# Side-chain swaps in an antibody Fv against YtfP

The target was the gamma-glutamylcyclotransferase family protein YtfP: MRIFVYGSLRTKQGNSHWMTNALLLGEYSIDNYQLYSLGHYPGAVPGNGTVHGEVYRIDNATLAELDALRTRGGEYARQLIQTPYGSAWMYVYQRPVEGLTLIESGNWLDRDQY

The starting Fv, with heavy chain (HC) and light chain (LC) each numbered sequentially, was: VH: QVQLQESGPGLVKPSETLSLTCTVSGFSVSGNELHWVRQAPGKGLEWLGVIYPRGYTEYNTPFTSRLTISVDTSKNQFSLKLSSVTAADTAVYYCARAQTDAFDHWGQGTLVTVSS VL: EIVLTQSPDFQSVTPKEKVTITCRASQSVYDILHWYQQKPDQSPKLLIKHASELESGIPSRFSGSGSGTDFTLTINSLEAEDAATYYCQQSYDYPPTFGQGTKLEIK

Predicted structure:
């Protein structure tokens, strides 16, 4: 299966080591999502914006590890999205975003500018 | 117009290498997900492998030791080599493009017979 | 790997009748299930993608439904040119796999 990552799992980001055995298929920007900062990592929610990320081919073991990292306490849930590389899982933030910093560019790499 | 067309020898001797080329028009082999699928006479469809937009390959498990998929961007072609063939490799071979998970365009297919 | 089982293997049908073909996956493929038509001596042709999305240029008498493990291809008011073999295919997990096929013939 495939996964779309838009935060710390991306190439050369703080958690990219989880993706060591994955195949980078390419870059993708998803419309109708907005990106918020949670501090050390981002959350994407439905909204009027665009979120930039990367699509990887992964195995089931990697998906299970990412689920353990991302879905505890209901903070994120996986959704299937369509990409030019095929359908991919995306971790969508489930909590309210009031008071969080909006990353207007939709790119986690720009977070220090906000 | 998106088109794919297979070419290569229709007869291959046992133990030799089956070699096919898919010529593509209407899109570039660069940046596209390109597959090989085969169909033995009177049988169903069997996925062989893929070359991804960035040049990585992935092969169906039974073929990992015998199959090579490669691309030639200057000719807008991609190819299949299957080594050490037997009669079980007799099939119609298709090249196909995947878009959003589905195989949206297929070549016409080429029959390869493995026989002495 | 994910096994797709189609039913029936073969069906002889009368024009203008409704035809239903089923595909069952050995595990959930969500909606990442596609349908192809293959006429004799021709390559497969994509009909339906993502369980229910009709491919451009395909007649509206074709429709698809289902999610998870159970999927259906429906042909409303069968036409003579619909005599073919039909395959379901999943691309949720690797390797992509096909059903064994359902052959439709005209009575």
């Amino acid at each position: 299966m495939r996964i779309f990552v838009y935060g710390s799992l991306r190439t050369k980001q703080g958690n990219s080591h989880w993706m060591t055995n994955a195949l980078l298929l390419g870059e993708y920007s998803i419309d109708n999502y907005q990106l918020y900062s949670l501090g050390h990592y981002p959350g994407a929610v439905p909204g009027n914006g665009t979120v930039h990320g990367e699509v990887y081919r992964i195995d089931n073991a990697t998906l299970a590890e990412l689920d353990a990292l991302r879905t505890r306490g209901g903070e994120y849930a996986r959704q299937l999205i369509q990409t030019p590389y095929g359908s991919a899982w995306m971790y969508v933030y489930q909590r309210p975003v009031e008071g969080l910093t909006l990353i207007e560019s939709g790119n986690w790499l720009d977070r220090d500018q906000y | 117009q998106v088109q794919l067309q297979e070419s290569g020898p229709g007869l291959v001797k046992p133990s030799e290498t089956l070699s096919l080329t898919c010529t593509v028009s209407g899109f570039s082999v660069s940046g596209n997900e390109l597959h090989w699928v085969r169909q033995a006479p009177g049988k169903g469809l069997e996925w062989l492998g893929v070359i991804y937009p960035r040049g990585y390959t992935e092969y169906n498990t039974p073929f990992t030791s015998r199959l090579t998929i490669s691309v030639d961007t200057s000719k807008n072609q991609f190819s299949l080599k299957l080594s050490s063939v037997t009669a079980a490799d007799t099939a119609v071979y298709y090249c196909a493009r995947a878009q959003t998970d589905a195989f949206d365009h297929w070549g016409q297919g080429t029959l390869v017979t493995v026989s002495s | 790997e994910i096994v797709l089982t189609q039913s029936p293997d073969f069906q002889s049908v009368t024009p203008k009748e409704k035809v239903t073909i089923t595909c069952r996956a050995s595990q959930s493929v969500y909606d990442i299930l596609h349908w192809y038509q293959q006429k004799p001596d021709q390559s497969p042709k994509l009909l339906i993608k993502h369980a229910s999305e009709l491919e451009s240029g395909i007649p509206s008498r074709f429709s698809g439904s289902g999610s998870g493990t159970d999927f259906t291809l429906t042909i409303n008011s069968l036409e003579a040119e619909d005599a073919a073999t039909y395959y379901c295919q999943q691309s949720y997990d690797y390797p992509p796999t096909f059903g064994q096929g359902t052959k439709l013939e005209i009575k």

All structures and effects on binding described here were predicted by a model, and none was measured in the laboratory.

Trial 1. The swap HC Y52W enlarged a CDR-H2 tyrosine that rested against target L23 and L25. It was predicted to diminish binding, so the starting design remained the parent, the best design so far and the basis for the next trial. Tryptophan lay against the same leucines and gained no new partner. The contacts did not explain the loss, though the larger ring may have fitted less comfortably.

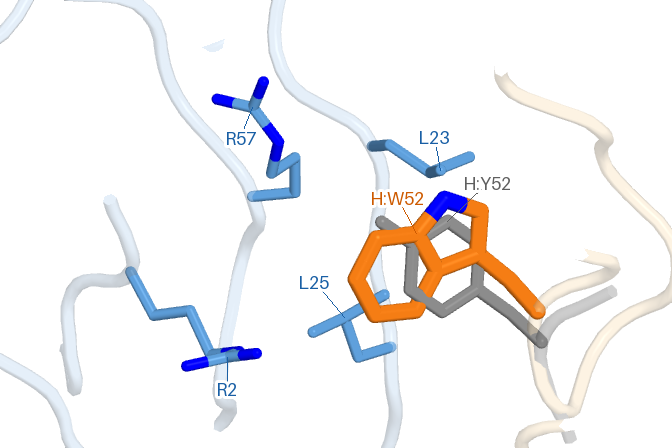
HC Y52W, with the old side chain in gray, the new one in orange, and target R2, L23, L25 and R57 in blue. Only one of the repeated predictions is pictured each time, with dashes for its possible hydrogen bonds; the text counts only contacts that most of the models share.

Trial 2. HC R54L replaced a CDR-H2 arginine that lay across target L24 and L25 and hydrogen-bonded to the L24 backbone. The swap was predicted to be helpful and was carried forward in a new parent. Leucine gave up the hydrogen bond but stayed against both target residues. A compact hydrocarbon probably suited this nonpolar patch better than a flexible, charged side chain, which is costly to withdraw from water.

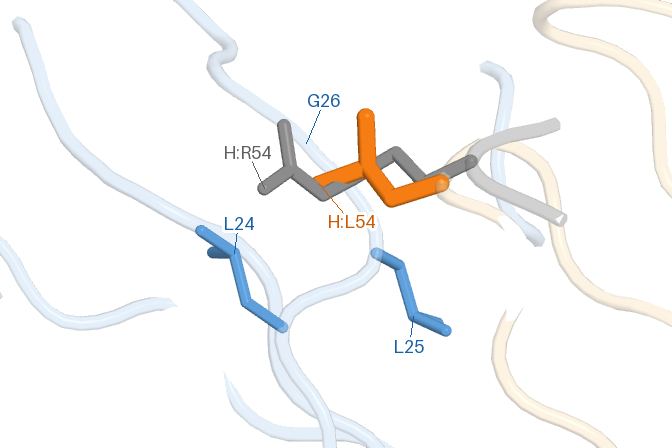
HC R54L beside target L24, L25 and G26.

Trial 3. In CDR-L2, LC H50T changed a histidine that only grazed target Q82 and S87. The result was a predicted loss, and the parent was kept. Threonine still brushed Q82 but no longer reached S87, suggesting that the longer histidine contributed something even at the margin of the interface.

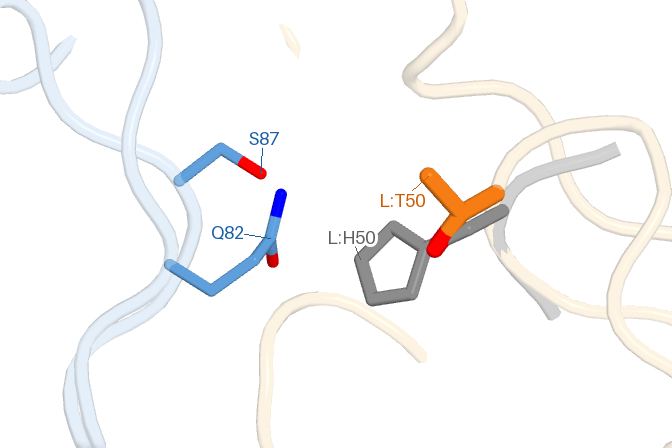
LC H50T near target Q82 and S87.

Trial 4. HC E58Y put tyrosine in place of the CDR-H2 glutamate that formed a salt bridge with target R57. This was predicted to be very harmful, and glutamate stayed. Tyrosine leaned on R57 and hydrogen-bonded to it, while LC D93 lost a hydrogen bond to target N60. The likeliest reading was that neutral contacts could not replace the attraction between opposite charges.

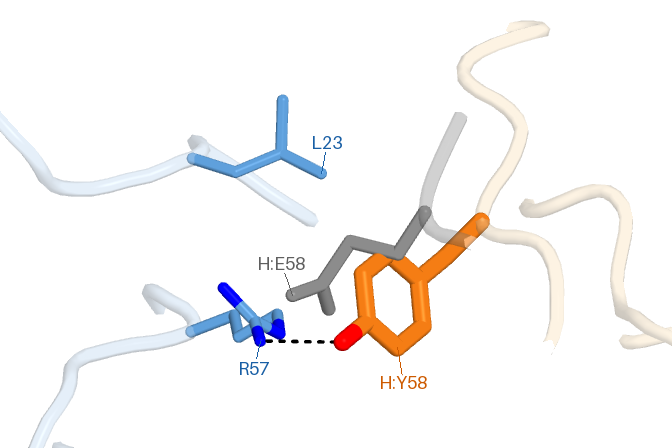
HC E58Y with target L23 and R57.

Trial 5. LC Y30I exchanged a CDR-L1 tyrosine, which sat against target L80 and W89, for a branched aliphatic residue. The swap was predicted to diminish binding and was dropped. Isoleucine touched the same residues. Elsewhere, HC E33 gained a salt bridge with target R2 and HC Y56 met target L24, but LC Y92 lost its hydrogen bond to target W89. A flat ring may have covered this patch better than a branched chain.

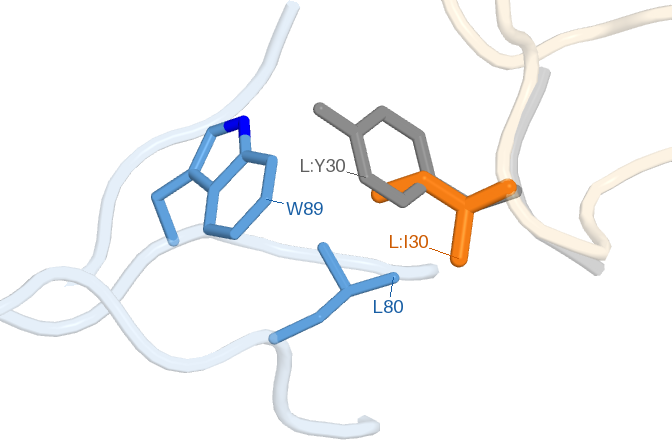
LC Y30I alongside target L80 and W89.

Trial 6. The CDR-H2 proline altered by HC P53F lay against target Y85. A predicted loss left the parent unchanged. Phenylalanine also met Y85, while HC E33 formed a salt bridge with target R2 and LC D93 settled against target M1. These added contacts did not account for the outcome. Proline restricts the backbone, so it may have been holding the loop in a useful shape.

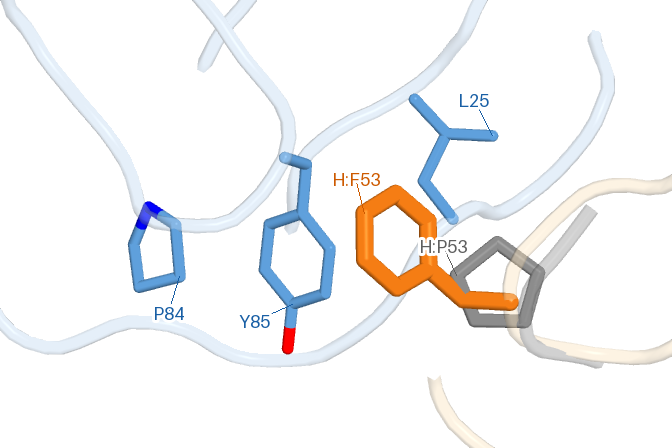
HC P53F with target L25, P84 and Y85.

Trial 7. HC L54F placed an aromatic ring where the parent's leucine contacted target L24 and L25. It was predicted to diminish binding sharply, and leucine was retained. Phenylalanine kept L25 but touched target G26 instead of L24. Nonpolar character alone was apparently insufficient, and the ring was probably too bulky to sit where leucine had.

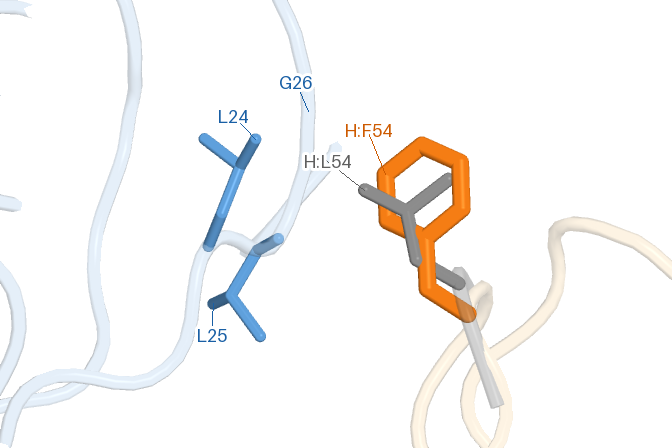
HC L54F beside target L24, L25 and G26.

Trial 8. In CDR-L3, LC Y92I removed a tyrosine that pressed against target M1 and W89 and hydrogen-bonded to W89. The swap was predicted to be harmful and was not kept. Isoleucine made none of those contacts and touched target L80 instead. LC D93 lost its hydrogen bond to the target M1 backbone, although HC E33 gained a salt bridge with target R2. The shorter side chain seemed unable to span M1 and W89.

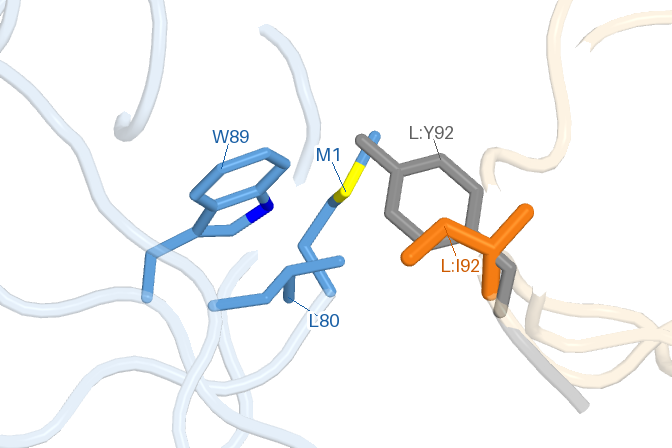
LC Y92I with target M1, L80 and W89.

Trial 9. LC Y92F took only the hydroxyl from that same tyrosine, the neighbor of target M1 and hydrogen-bond partner of target W89. The outcome was a predicted loss, so tyrosine remained. Phenylalanine stayed against W89 but lost the hydrogen bond and the M1 contact, and LC D93 lost its hydrogen bonds to the target M1 backbone and N60. Taken with the isoleucine result, this suggested that the complete tyrosine helped seat CDR-L3 against the target's N-terminus.

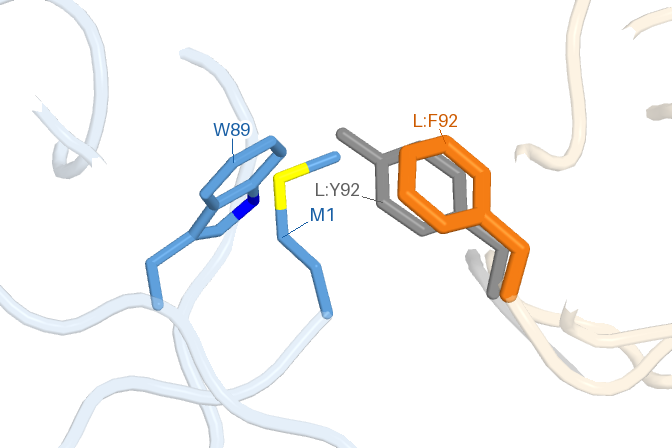
LC Y92F near target M1 and W89.

Trial 10. HC E58T substituted a small polar residue for the glutamate paired with target R57. A large predicted loss followed, and the parent stood. Threonine hydrogen-bonded to R57, HC L54 picked up target G26, and LC D93 lost its bond to target N60. Neutral residues of very different sizes had now fared similarly despite bonding to R57, which pointed to the negative charge as the important feature.

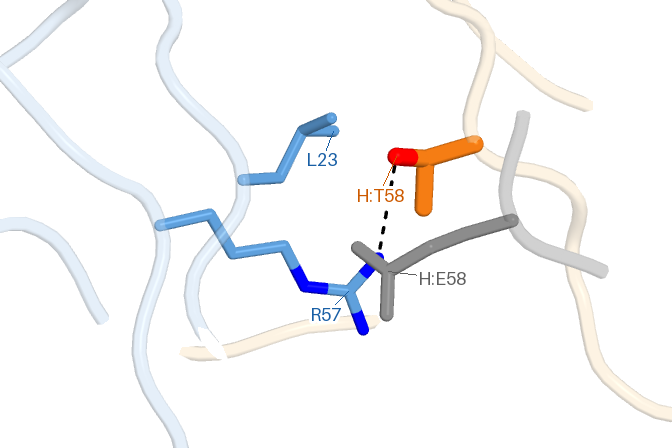
HC E58T with target L23 and R57.

Trial 11. In CDR-H3, HC T100W replaced a threonine that made only glancing contact with target T83, P84 and G86. The swap was predicted to boost binding, and this design became the parent. Tryptophan spread over target Y28, Q82, T83 and P84, and its backbone hydrogen-bonded to that of P84. LC H50 also settled against target Q82, while LC D93 lost its bond to target N60. The broad indole probably helped by burying surface that threonine had left exposed.

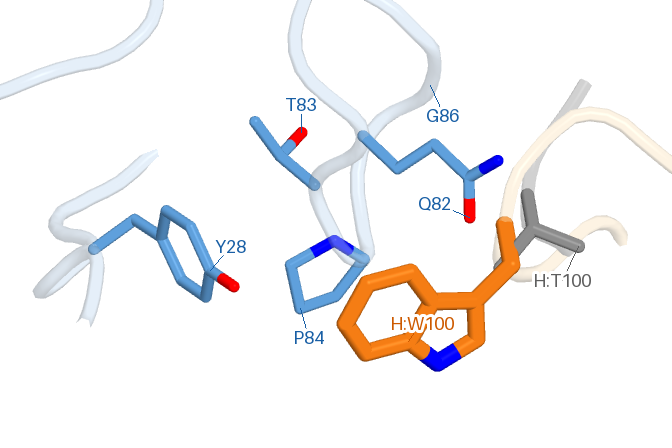
HC T100W among target Y28, Q82, T83, P84 and G86.

Trial 12. HC L54I changed the leucine lying on target L24 and L25 to its isomer. This was predicted to be harmful, and the parent kept leucine. Isoleucine held L24 but lost L25, and the hydrogen bond from LC Y92 to target W89 disappeared. Isoleucine and phenylalanine had each surrendered a different part of the patch, so leucine's advantage over them plausibly lay in a shape that reached both target leucines.

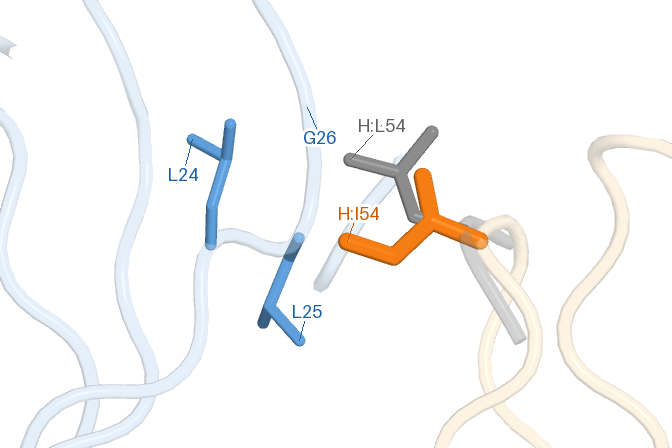
HC L54I beside target L24, L25 and G26.

Trial 13. HC W100P introduced proline where tryptophan covered target Y28, Q82, T83 and P84 and made a backbone hydrogen bond with P84. Predicted to diminish binding, the swap was set aside. Proline lay only against target P84 and G86 and, having no amide hydrogen, could not donate a backbone hydrogen bond. HC D101 also lost its packing against target S87, as did LC H50 against target Q82. Reduced coverage and the missing bond probably both contributed.

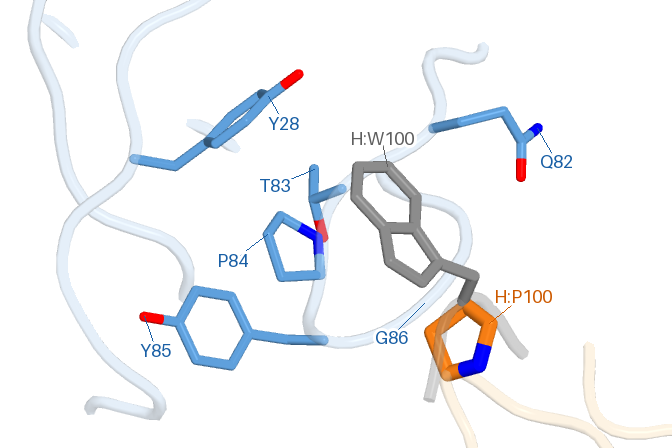
HC W100P with target Y28, Q82, T83, P84, Y85 and G86.

Trial 14. In CDR-H1, HC E33I put a nonpolar residue in place of a glutamate that scarcely reached target Y85. It brought a predicted loss and was not adopted. Isoleucine made fuller contact with Y85, and HC E58 added packing against target R57. However, HC Y52 parted from target L23, HC L54 parted from target L25, and LC Y92 lost its bond to target W89. The local contact seemed to come at the expense of the wider fit.

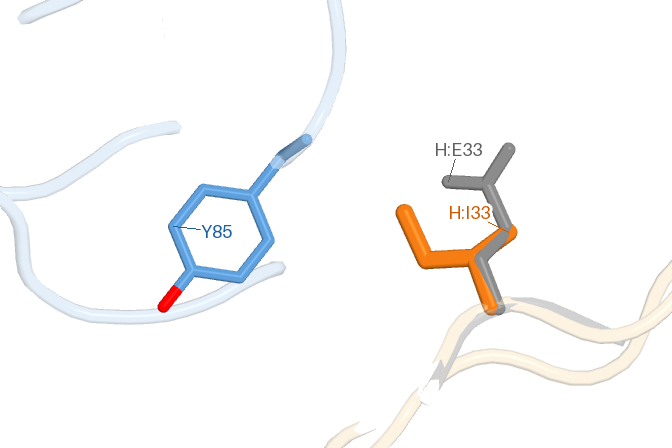
HC E33I next to target Y85.

Trial 15. LC Y30F removed the hydroxyl from the tyrosine resting on target L80 and W89. The swap was predicted to be harmless but offered no clear gain, so the parent was retained. Phenylalanine preserved both contacts, although LC Y92 lost its hydrogen bond to target W89. That bond had also vanished with LC Y30I, so the predicted loss in that trial more likely reflected the missing aromatic ring.

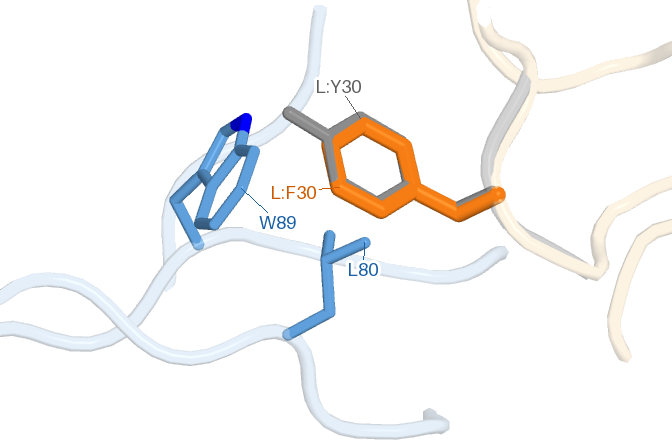
LC Y30F alongside target L80 and W89.

The best design overall was the parent established in trial 11, which carried HC R54L and HC T100W. Together these swaps gave a large predicted gain over the start, and the interface was modelled with confidence.

Its sequence was: VH: QVQLQESGPGLVKPSETLSLTCTVSGFSVSGNELHWVRQAPGKGLEWLGVIYPLGYTEYNTPFTSRLTISVDTSKNQFSLKLSSVTAADTAVYYCARAQWDAFDHWGQGTLVTVSS VL: EIVLTQSPDFQSVTPKEKVTITCRASQSVYDILHWYQQKPDQSPKLLIKHASELESGIPSRFSGSGSGTDFTLTINSLEAEDAATYYCQQSYDYPPTFGQGTKLEIK

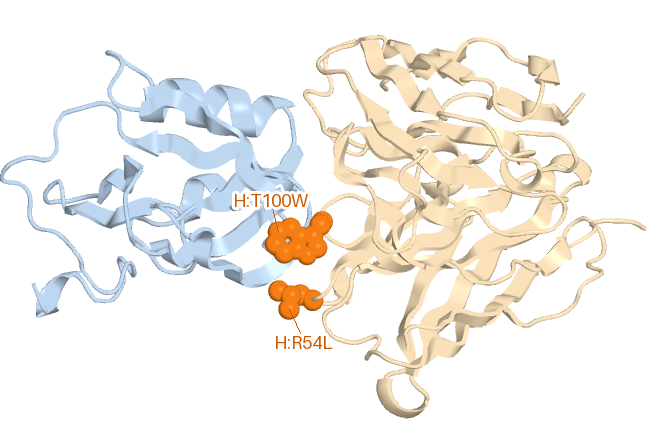
The whole final complex, with the target in pale blue, the binder in pale orange, and the side chains from HC R54L and HC T100W as orange spheres.

Against YtfP, the predictions favored a binder with a negative charge at HC 58 opposite target R57, leucine at HC 54 across target L24 and L25, and tryptophan at HC 100 over target Y28 and Q82 to P84. On the light chain, they favored tyrosine at LC 92 against target M1 and W89, and an aromatic ring, with or without a hydroxyl, at LC 30 against target L80 and W89. HC E33, HC Y52, HC P53 and LC H50 were each preferred to the single alternative tried. In the final model, HC D101 also formed a salt bridge with target R2 and hydrogen-bonded to target S87, and LC Y94 engaged target R2 and R57, but neither position was varied.

The swaps to avoid most, by these predictions, were neutral residues at HC 58 and phenylalanine at HC 54. Isoleucine was also disfavored in place of the LC 30 and LC 92 rings or the HC 54 leucine, as was proline at HC 100. Larger rings were predicted to be harmful at the CDR-H2 positions already in close contact with the target, and added bulk was favored only at HC 100, where it reached new surface.